Biochemist: The target is ribosome maturation factor RimM.

Target sequence: MSSKSSRTEPRTDLPDRVTVGRVVRPHGLRGEVVVAVLTDVPGRFAPGNTLLMAREEGGPAEPVEVVLERPHKGGAVIRFAGVEDCNRAEELRGRWLEVERSQVPPAPPGVYYHYELLGCRCLEGGRDLGAVVDLVEDGGGLLLIVADGERRVPIPFVAGFLREVDVAAGRIELELPPGLIDVCASRS

Starting binder: ERRTIELESRYRFELDGKKKELRYFEEEIDGEKYGRFILLEVINDDEDEIEYNPEYVSEWFKIR

This is the structural model for those sequences.
């Protein structure tokens, strides 16, 4: 009997690495770069920390150590160990900055990382509504975009609609208001 | 490494190429909680003037 495998098995769809930033451009003459900050975890770019740098998201990566960090409009200015002039900094343009998923600290209760919500199956009363394929936060609250084939259902991430969020199991149990799916779902 | 945010009452999205806004309300009446949602189409979202067409107003539904 293999009936318990989905409840006791680790998720296999979670990424091995999690993106924390991207190098935008060189800054100044002494090897600094402007980094777009793509993390809500404080201290990711503190001097002394080691990050993974890759040409492509999730691709082959090498360790880099942060030696200088300061705030900058729209992100941060970072200098990495061994990157001491503008020519070296230019080689870093467009590079992705990542951490191993094992380095992601536990979220507080009721807080979830976006990467954990992606791929979760959404269920209502045993009916499978599809998987979370995208998250949207355009000037308002967080929406889960739940896909079943071509059909997309935007579902507000609000406590009243969430019976249970089990990101370890990859499952979100919903209790949706009558009519919500009918009026908000795409027509394909 | 983004995290969820919690306390919001409006949700914006696109549906079939059109901009939409869902508003969600809660009220407590005689110790019972009720919710309601309203779907609006965003007709004009210029910063000086935002225009909406209401498309659906849900019945009030009981919240556990």
């Amino acid at each position: 009997m293999s009936s318990k495998s989905s409840r006791t098995e680790p998720r296999t769809d979670l990424p091995d690495r999690v993106t924390v930033g991207r190098v935008v451009r060189p800054h100044g003459l002494r090897g600094e770069v402007v980094v777009a900050v793509l993390t809500d975890v404080p201290g990711r770019f503190a001097p002394g920390n080691t990050l993974l740098m890759a040409r492509e998201e999730g691709g082959p990566a090498e360790p880099v150590e942060v030696v200088l960090e300061r705030p900058h409009k729209g992100g941060a200015v970072i200098r990495f160990a061994g990157v001491e002039d503008c020519n070296r900094a230019e080689e870093l343009r467009g590079r992705w900055l990542e951490v191993e998923r094992s380095q992601v600290p536990p979220a507080p209760p009721g807080v979830y990382y976006h990467y954990e919500l992606l791929g979760c199956r959404c269920l209502e009363g045993g009916r499978d509504l599809g998987a979370v394929v995208d998250l949207v936060e355009d000037g308002g609250g967080l929406l889960l975009i739940v896909a079943d084939g071509e059909r997309r259902v935007p579902i507000p991430f609000v406590a009243g609609f969430l019976r249970e969020v089990d990101v370890a199991a990859g499952r979100i149990e919903l209790e949706l208001p009558p009519g919500l799916i009918d009026v908000c779902a795409s027509r394909s | 490494e983004r995290r969820t945010i919690e306390l919001e009452s409006r949700y914006r999205f696109e549906l079939d190429g059109k901009k939409k806004e869902l508003r969600y309300f809660e009220e407590e009446i005689d110790g019972e909680k009720y919710g309601r949602f309203i779907l609006l189409e965003v007709i004009n979202d210029d910063e000086d003037e935002i225009e909406y067409n209401p498309e659906y107003v849900s019945e009030w539904f009981k919240i556990r």

Structural biologist: The structures are computed, so every effect on binding is a prediction rather than a measurement.

Biochemist: In the first trial, is the E1W, E8D variant worse at binding than the starting binder?

Structural biologist: No, they're predicted to be comparable, so the start remains the parent sequence. Binder W1 gives up glutamate's salt bridge to target R44 and rests on L38 and H114, while the shorter D8 loses target G140 and G141. The lost contacts seem replaceable.

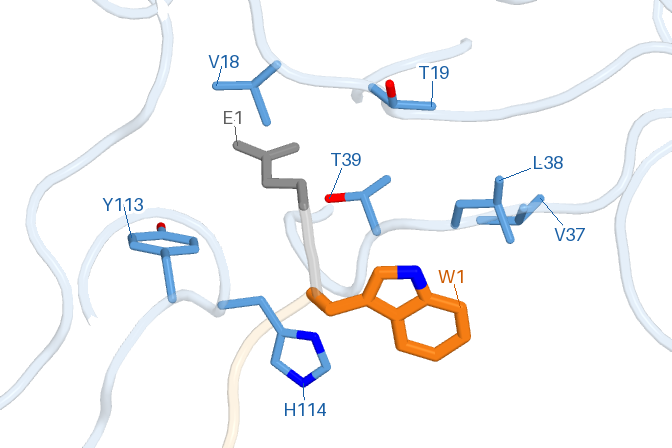
E1W near target L38, Y113 and H114, with the old side chain gray, the new one orange and target residues blue. The close-ups each come from a single predicted structure, whose polar contacts are dashed; the text goes by what most predictions agree on, which may be fewer bonds.

Biochemist: Is the interaction likely to be reinforced by Y11F with I63L?

Structural biologist: Yes, the prediction has it reinforced, and both edits are kept. Without the hydroxyl, binder strand residue 11 retains target G141, L142, L143 and P156 and adds V158. Binder L63 newly grazes target G160. Phenylalanine plausibly suits this nonpolar patch, but either edit could be responsible.

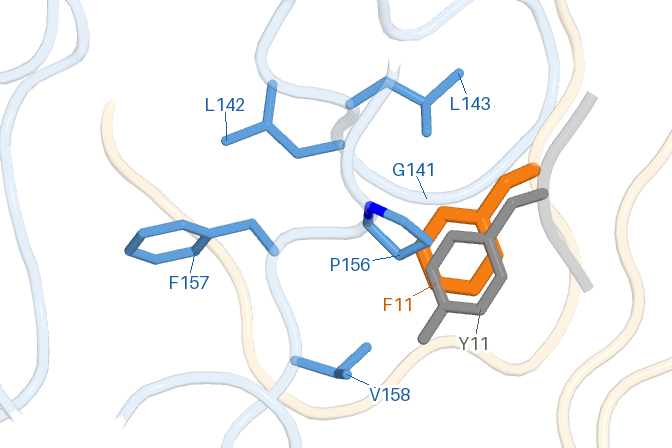
Y11F with target L142, L143, P156 and V158.

Biochemist: Rank T4W plus F11K against the parent sequence: which binds more strongly?

Structural biologist: The parent sequence, by a wide predicted margin. Its T4 hydrogen-bonds to target Y112, and its F11 covers hydrophobic residues. The variant cannot be placed reliably, perhaps because of tryptophan's bulk or the cost of burying lysine's charge.

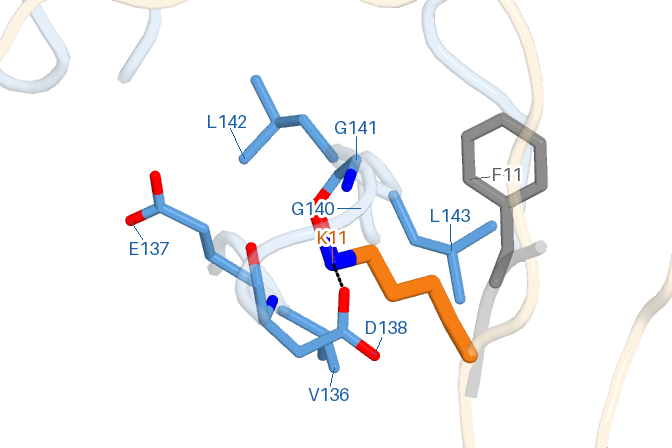
F11K with target V136, D138, L142 and L143.

Biochemist: Would the binder bind better or worse after S9R?

Structural biologist: Neither, it's expected to be similar, so the edit is dropped. Neither serine nor arginine makes lasting target contact from this strand position.

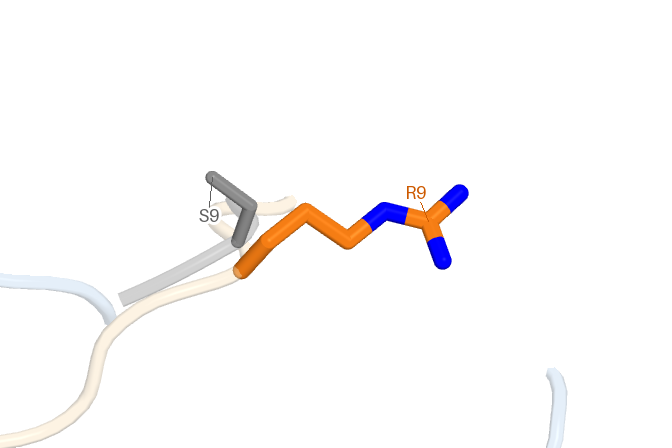
S9R, with no target residue near enough to draw.

Biochemist: Is the E1N, R2L variant going to bind worse?

Structural biologist: Yes, worse in the model. Both binder loop residues let go, losing backbone hydrogen bonds and salt bridges to target R44 and D40. Since replacing E1 is tolerated in the first trial, losing R2, or both together, may be the problem.

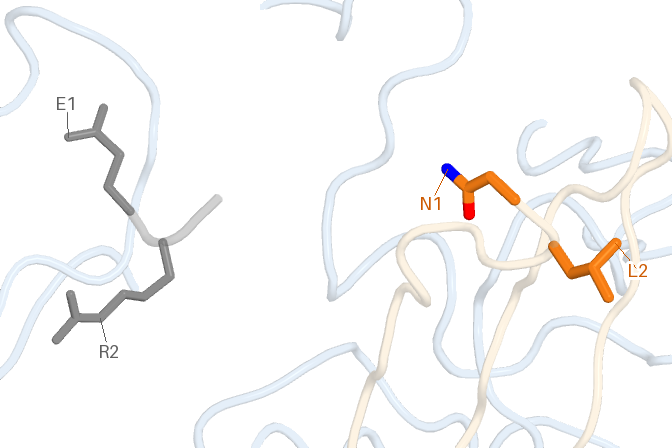
E1N and R2L, with the old binder laid onto the new pose and no target residue near enough to draw.

Biochemist: If you tried L39F, what outcome would you anticipate?

Structural biologist: A predicted improvement, and it joins the parent sequence. Leucine on this binder strand touches target V183; the larger ring also reaches C184, probably covering that helix more fully. Binder R10 also gains a backbone hydrogen bond to target D138, and binder F11 adds target V136 and D138.

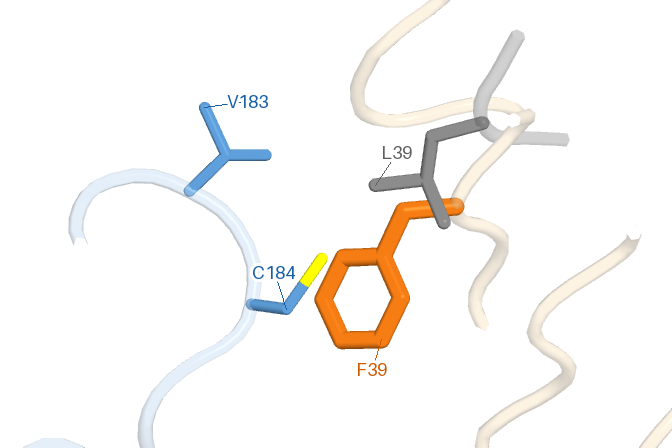
L39F with target V183 and C184.

Biochemist: Is the F11M, L15Y, L63K variant worse at binding than the parent sequence?

Structural biologist: Yes, far worse by prediction, with no dependable bound structure. In the parent sequence, F11 meets target L142 and L143, L15 meets target R152, P154 and S186, and L63 meets target G160 and F161. Disturbing any of this packing could explain it.

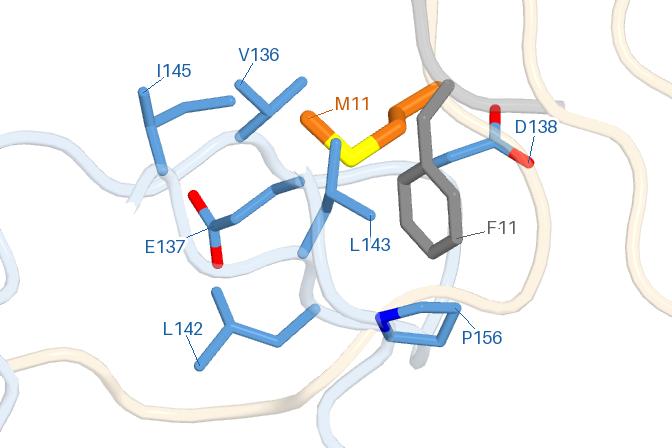
F11M laid onto the earlier design's pose, near target V136, L142 and L143.

Biochemist: Are F13W and F61W likely to reinforce the interaction?

Structural biologist: No, they're predicted to undermine it severely. Binder W13 keeps target L143 and P154 but trades I145 for C184; binder W61 adds target P178 to F161 and P177. Binder R10 and F11 lose target D138, so the bulkier rings may shift the neighboring fit.

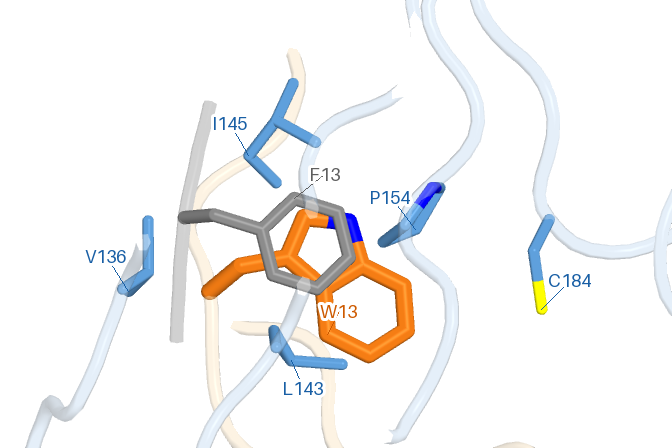
F13W with target L143, I145, P154 and C184.

Biochemist: Which binds more strongly, Y24I or the parent sequence?

Structural biologist: The parent sequence is computed to be far stronger. Binder Y24 spans target P156, V158 and F161, whereas isoleucine misses V158, and contacts with target D138 disappear too. This strand position seems to need the ring's reach.

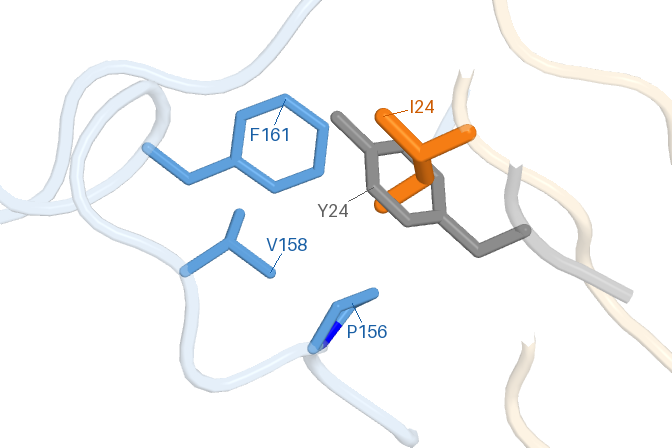
Y24I with target P156, V158 and F161.

Biochemist: Would binding be better or worse after L15Q and F39D?

Structural biologist: Much worse, the model suggests. Binder Q15 exchanges packing against target R152 and P154 for a hydrogen bond to the C184 backbone. Binder D39 loses target C184 and sets a charge against nonpolar V183, which is probably costly.

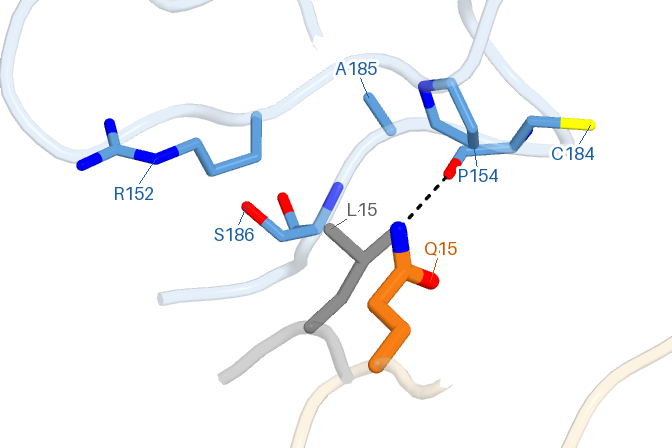
L15Q with target R152, P154, C184 and S186.

Biochemist: Is the E6L, L15Q, P54E variant going to bind worse?

Structural biologist: No, it's predicted to bind better, and all three edits carry forward. Binder Q15 again hydrogen-bonds to the backbone of target C184 and keeps S186, while binder D16 gains target R187 and binder L22 gains target P154. Binder positions 6 and 54 lack stable contacts before and after, yet could contribute indirectly. This points to F39D as the previous trial's likelier culprit.

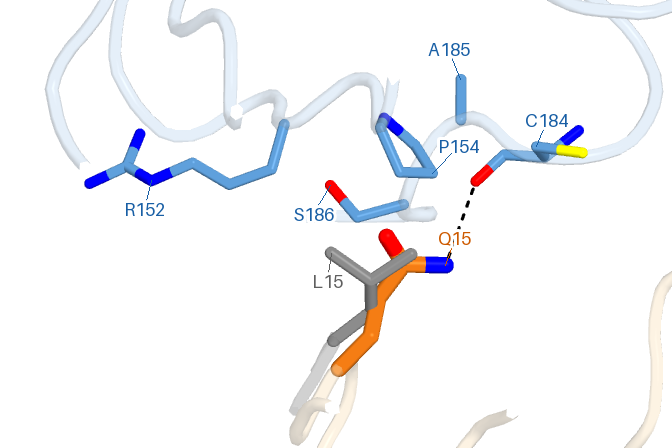
L15Q beside target P154, C184, A185 and S186.

Biochemist: What would you anticipate from F11M with F13R?

Structural biologist: A steep predicted decline, with no trustworthy placement. Both binder rings lie against target L143 in the parent sequence, and flexible methionine and charged arginine probably cannot reproduce that flat, nonpolar surface.

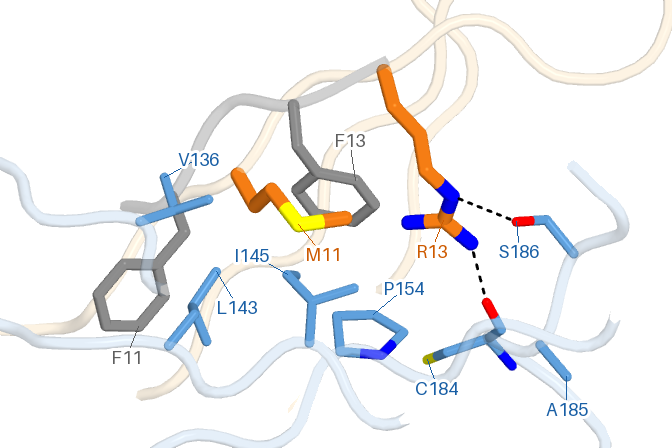
F11M and F13R with target V136, L143 and P154.

Biochemist: Is the Q15K, Y24E, F37M variant worse than the parent sequence?

Structural biologist: Yes, modelled binding is far worse, and its geometry is uncertain. The edits remove binder Q15's hydrogen-bonding amide, Y24's ring, and the F37 ring that covers target P177, L180 and C184. Lost aromatic packing is a plausible cause.

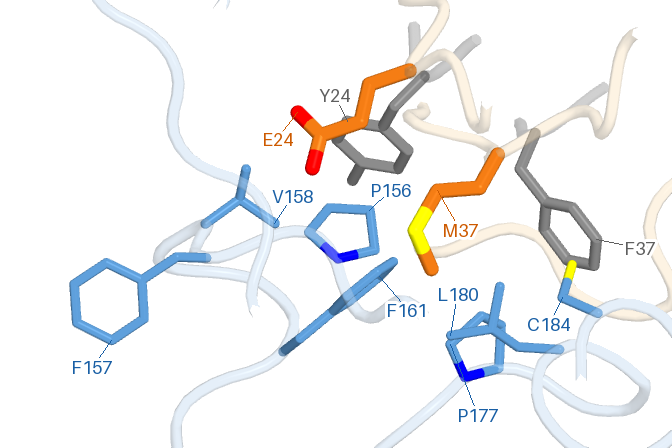
F37M and Y24E laid onto the earlier design's pose, near target V158, F161, P177 and L180.

Biochemist: Is D16S likely to reinforce the interaction?

Structural biologist: No, it's expected to leave it as is, and D16 stays. In this binder loop, aspartate contacts target S186 and hydrogen-bonds to the R187 backbone. Serine only brushes them, so those contacts appear to matter little.

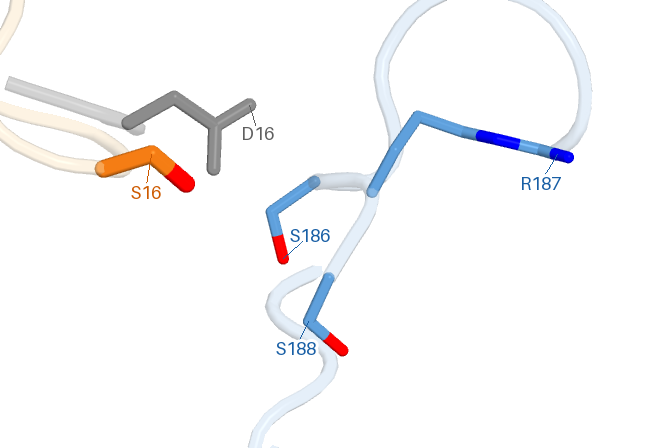
D16S with target S186, R187 and S188.

Biochemist: How does the F11Y, Y24F, F61E variant rank against the parent sequence?

Structural biologist: The parent sequence is predicted to bind far more strongly, and the variant's position is unresolved. Binder residue 11 regains a hydroxyl, 24 loses one, and a charge replaces the ring lying on target F161 and P177. That last change looks harshest, but it isn't isolated.

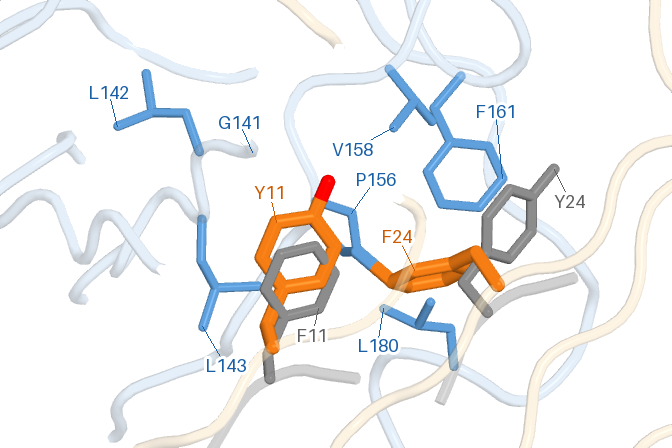
F11Y and Y24F with target L143, P156, V158 and F161.

Biochemist: Would binding be better or worse after Q15H, D16N and F61V?

Structural biologist: Far worse, by prediction, without a credible complex to inspect. Binder Q15 and D16 may lose their hydrogen bonds to the target backbone, and valine may be too short to replace binder F61 against target F161 and P177.

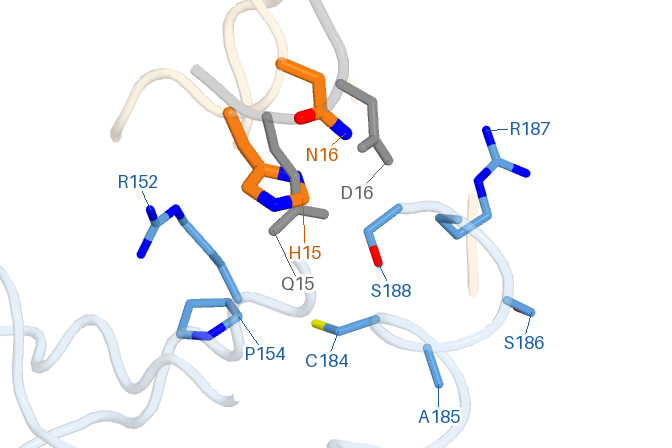
Q15H and D16N with target C184, S186 and R187.

Biochemist: Is the R10Q, D16T, L22V variant going to bind worse?

Structural biologist: Yes, much worse in the model, with no settled binding mode. Binder R10 bonds to target D138 through its backbone, which glutamine could also do, and position 16 tolerates serine. Shortening binder L22, which rests on target P154 and P156, is therefore a suspect, though unproven.

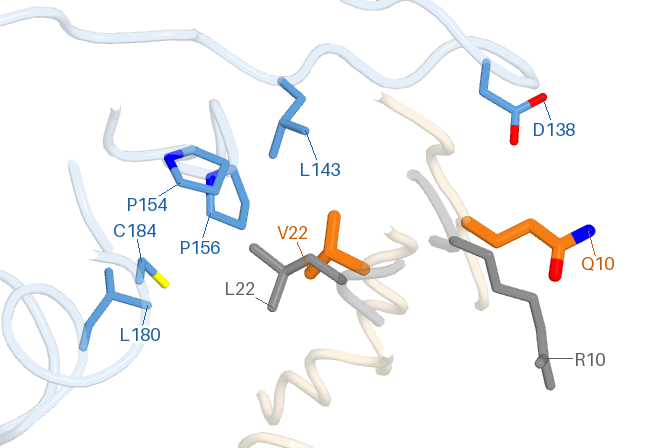
L22V and R10Q with target D138, P154 and P156.

Biochemist: If you tried D16G with F61E, what would you anticipate?

Structural biologist: A large computed decline. Binder G16 loses target S186 and R187, while binder E61 leaves target F161 and P177 for P178. Given the tolerance of D16S, the missing ring is the likelier cause, although glycine could also loosen the loop.

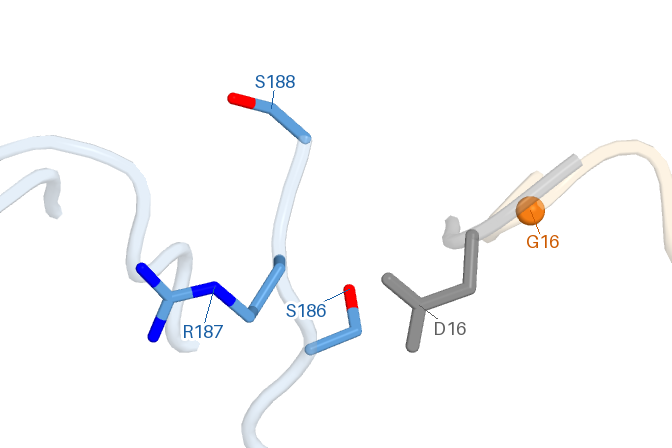
D16G with target S186, R187 and S188.

Biochemist: Which design is best overall?

Structural biologist: The one carrying E6L, Y11F, L15Q, L39F, P54E and I63L. It is predicted to bind far better than the start, with a confidently modelled interface.

Final binder: ERRTILLESRFRFEQDGKKKELRYFEEEIDGEKYGRFIFLEVINDDEDEIEYNEEYVSEWFKLR

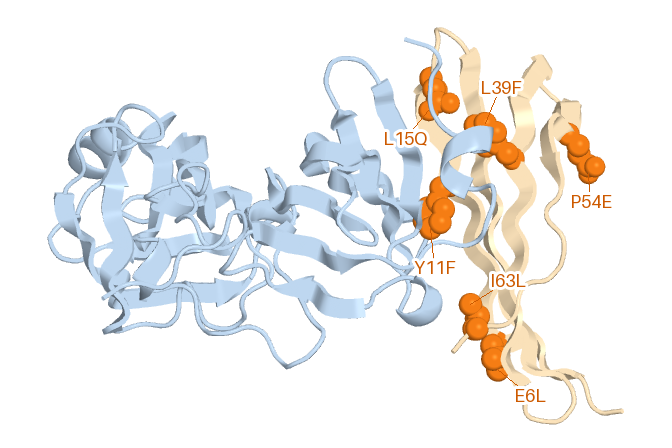
The final complex, target pale blue and binder pale orange, with side chains that differ from the start as orange spheres.

Biochemist: What does this target want from a binder?

Structural biologist: The predictions favor a nonpolar, largely aromatic face built on strands. Binder F11 and F13 cover the patch around target L143, while binder L22 and Y24 follow target P154, P156, V158 and F161. Binder F37, F39 and Y56 cover the target helix bearing L180, V183 and C184, and binder loop residue F61 meets target F161 and P177. Single edits support tyrosine over isoleucine at 24 and phenylalanine over leucine at 39; the other preferences rest on combined edits or contacts alone.

Around that face, the models favor polar contacts: binder R10's backbone with target D138, binder Q15 with the target C184 backbone, and a salt bridge from binder R64 to target E175. Binder positions 9 and 16 show some latitude. The predictions argue against charges replacing the interface rings, smaller side chains at those positions, tryptophan at both 13 and 61, and removing the charges of binder E1 and R2 together.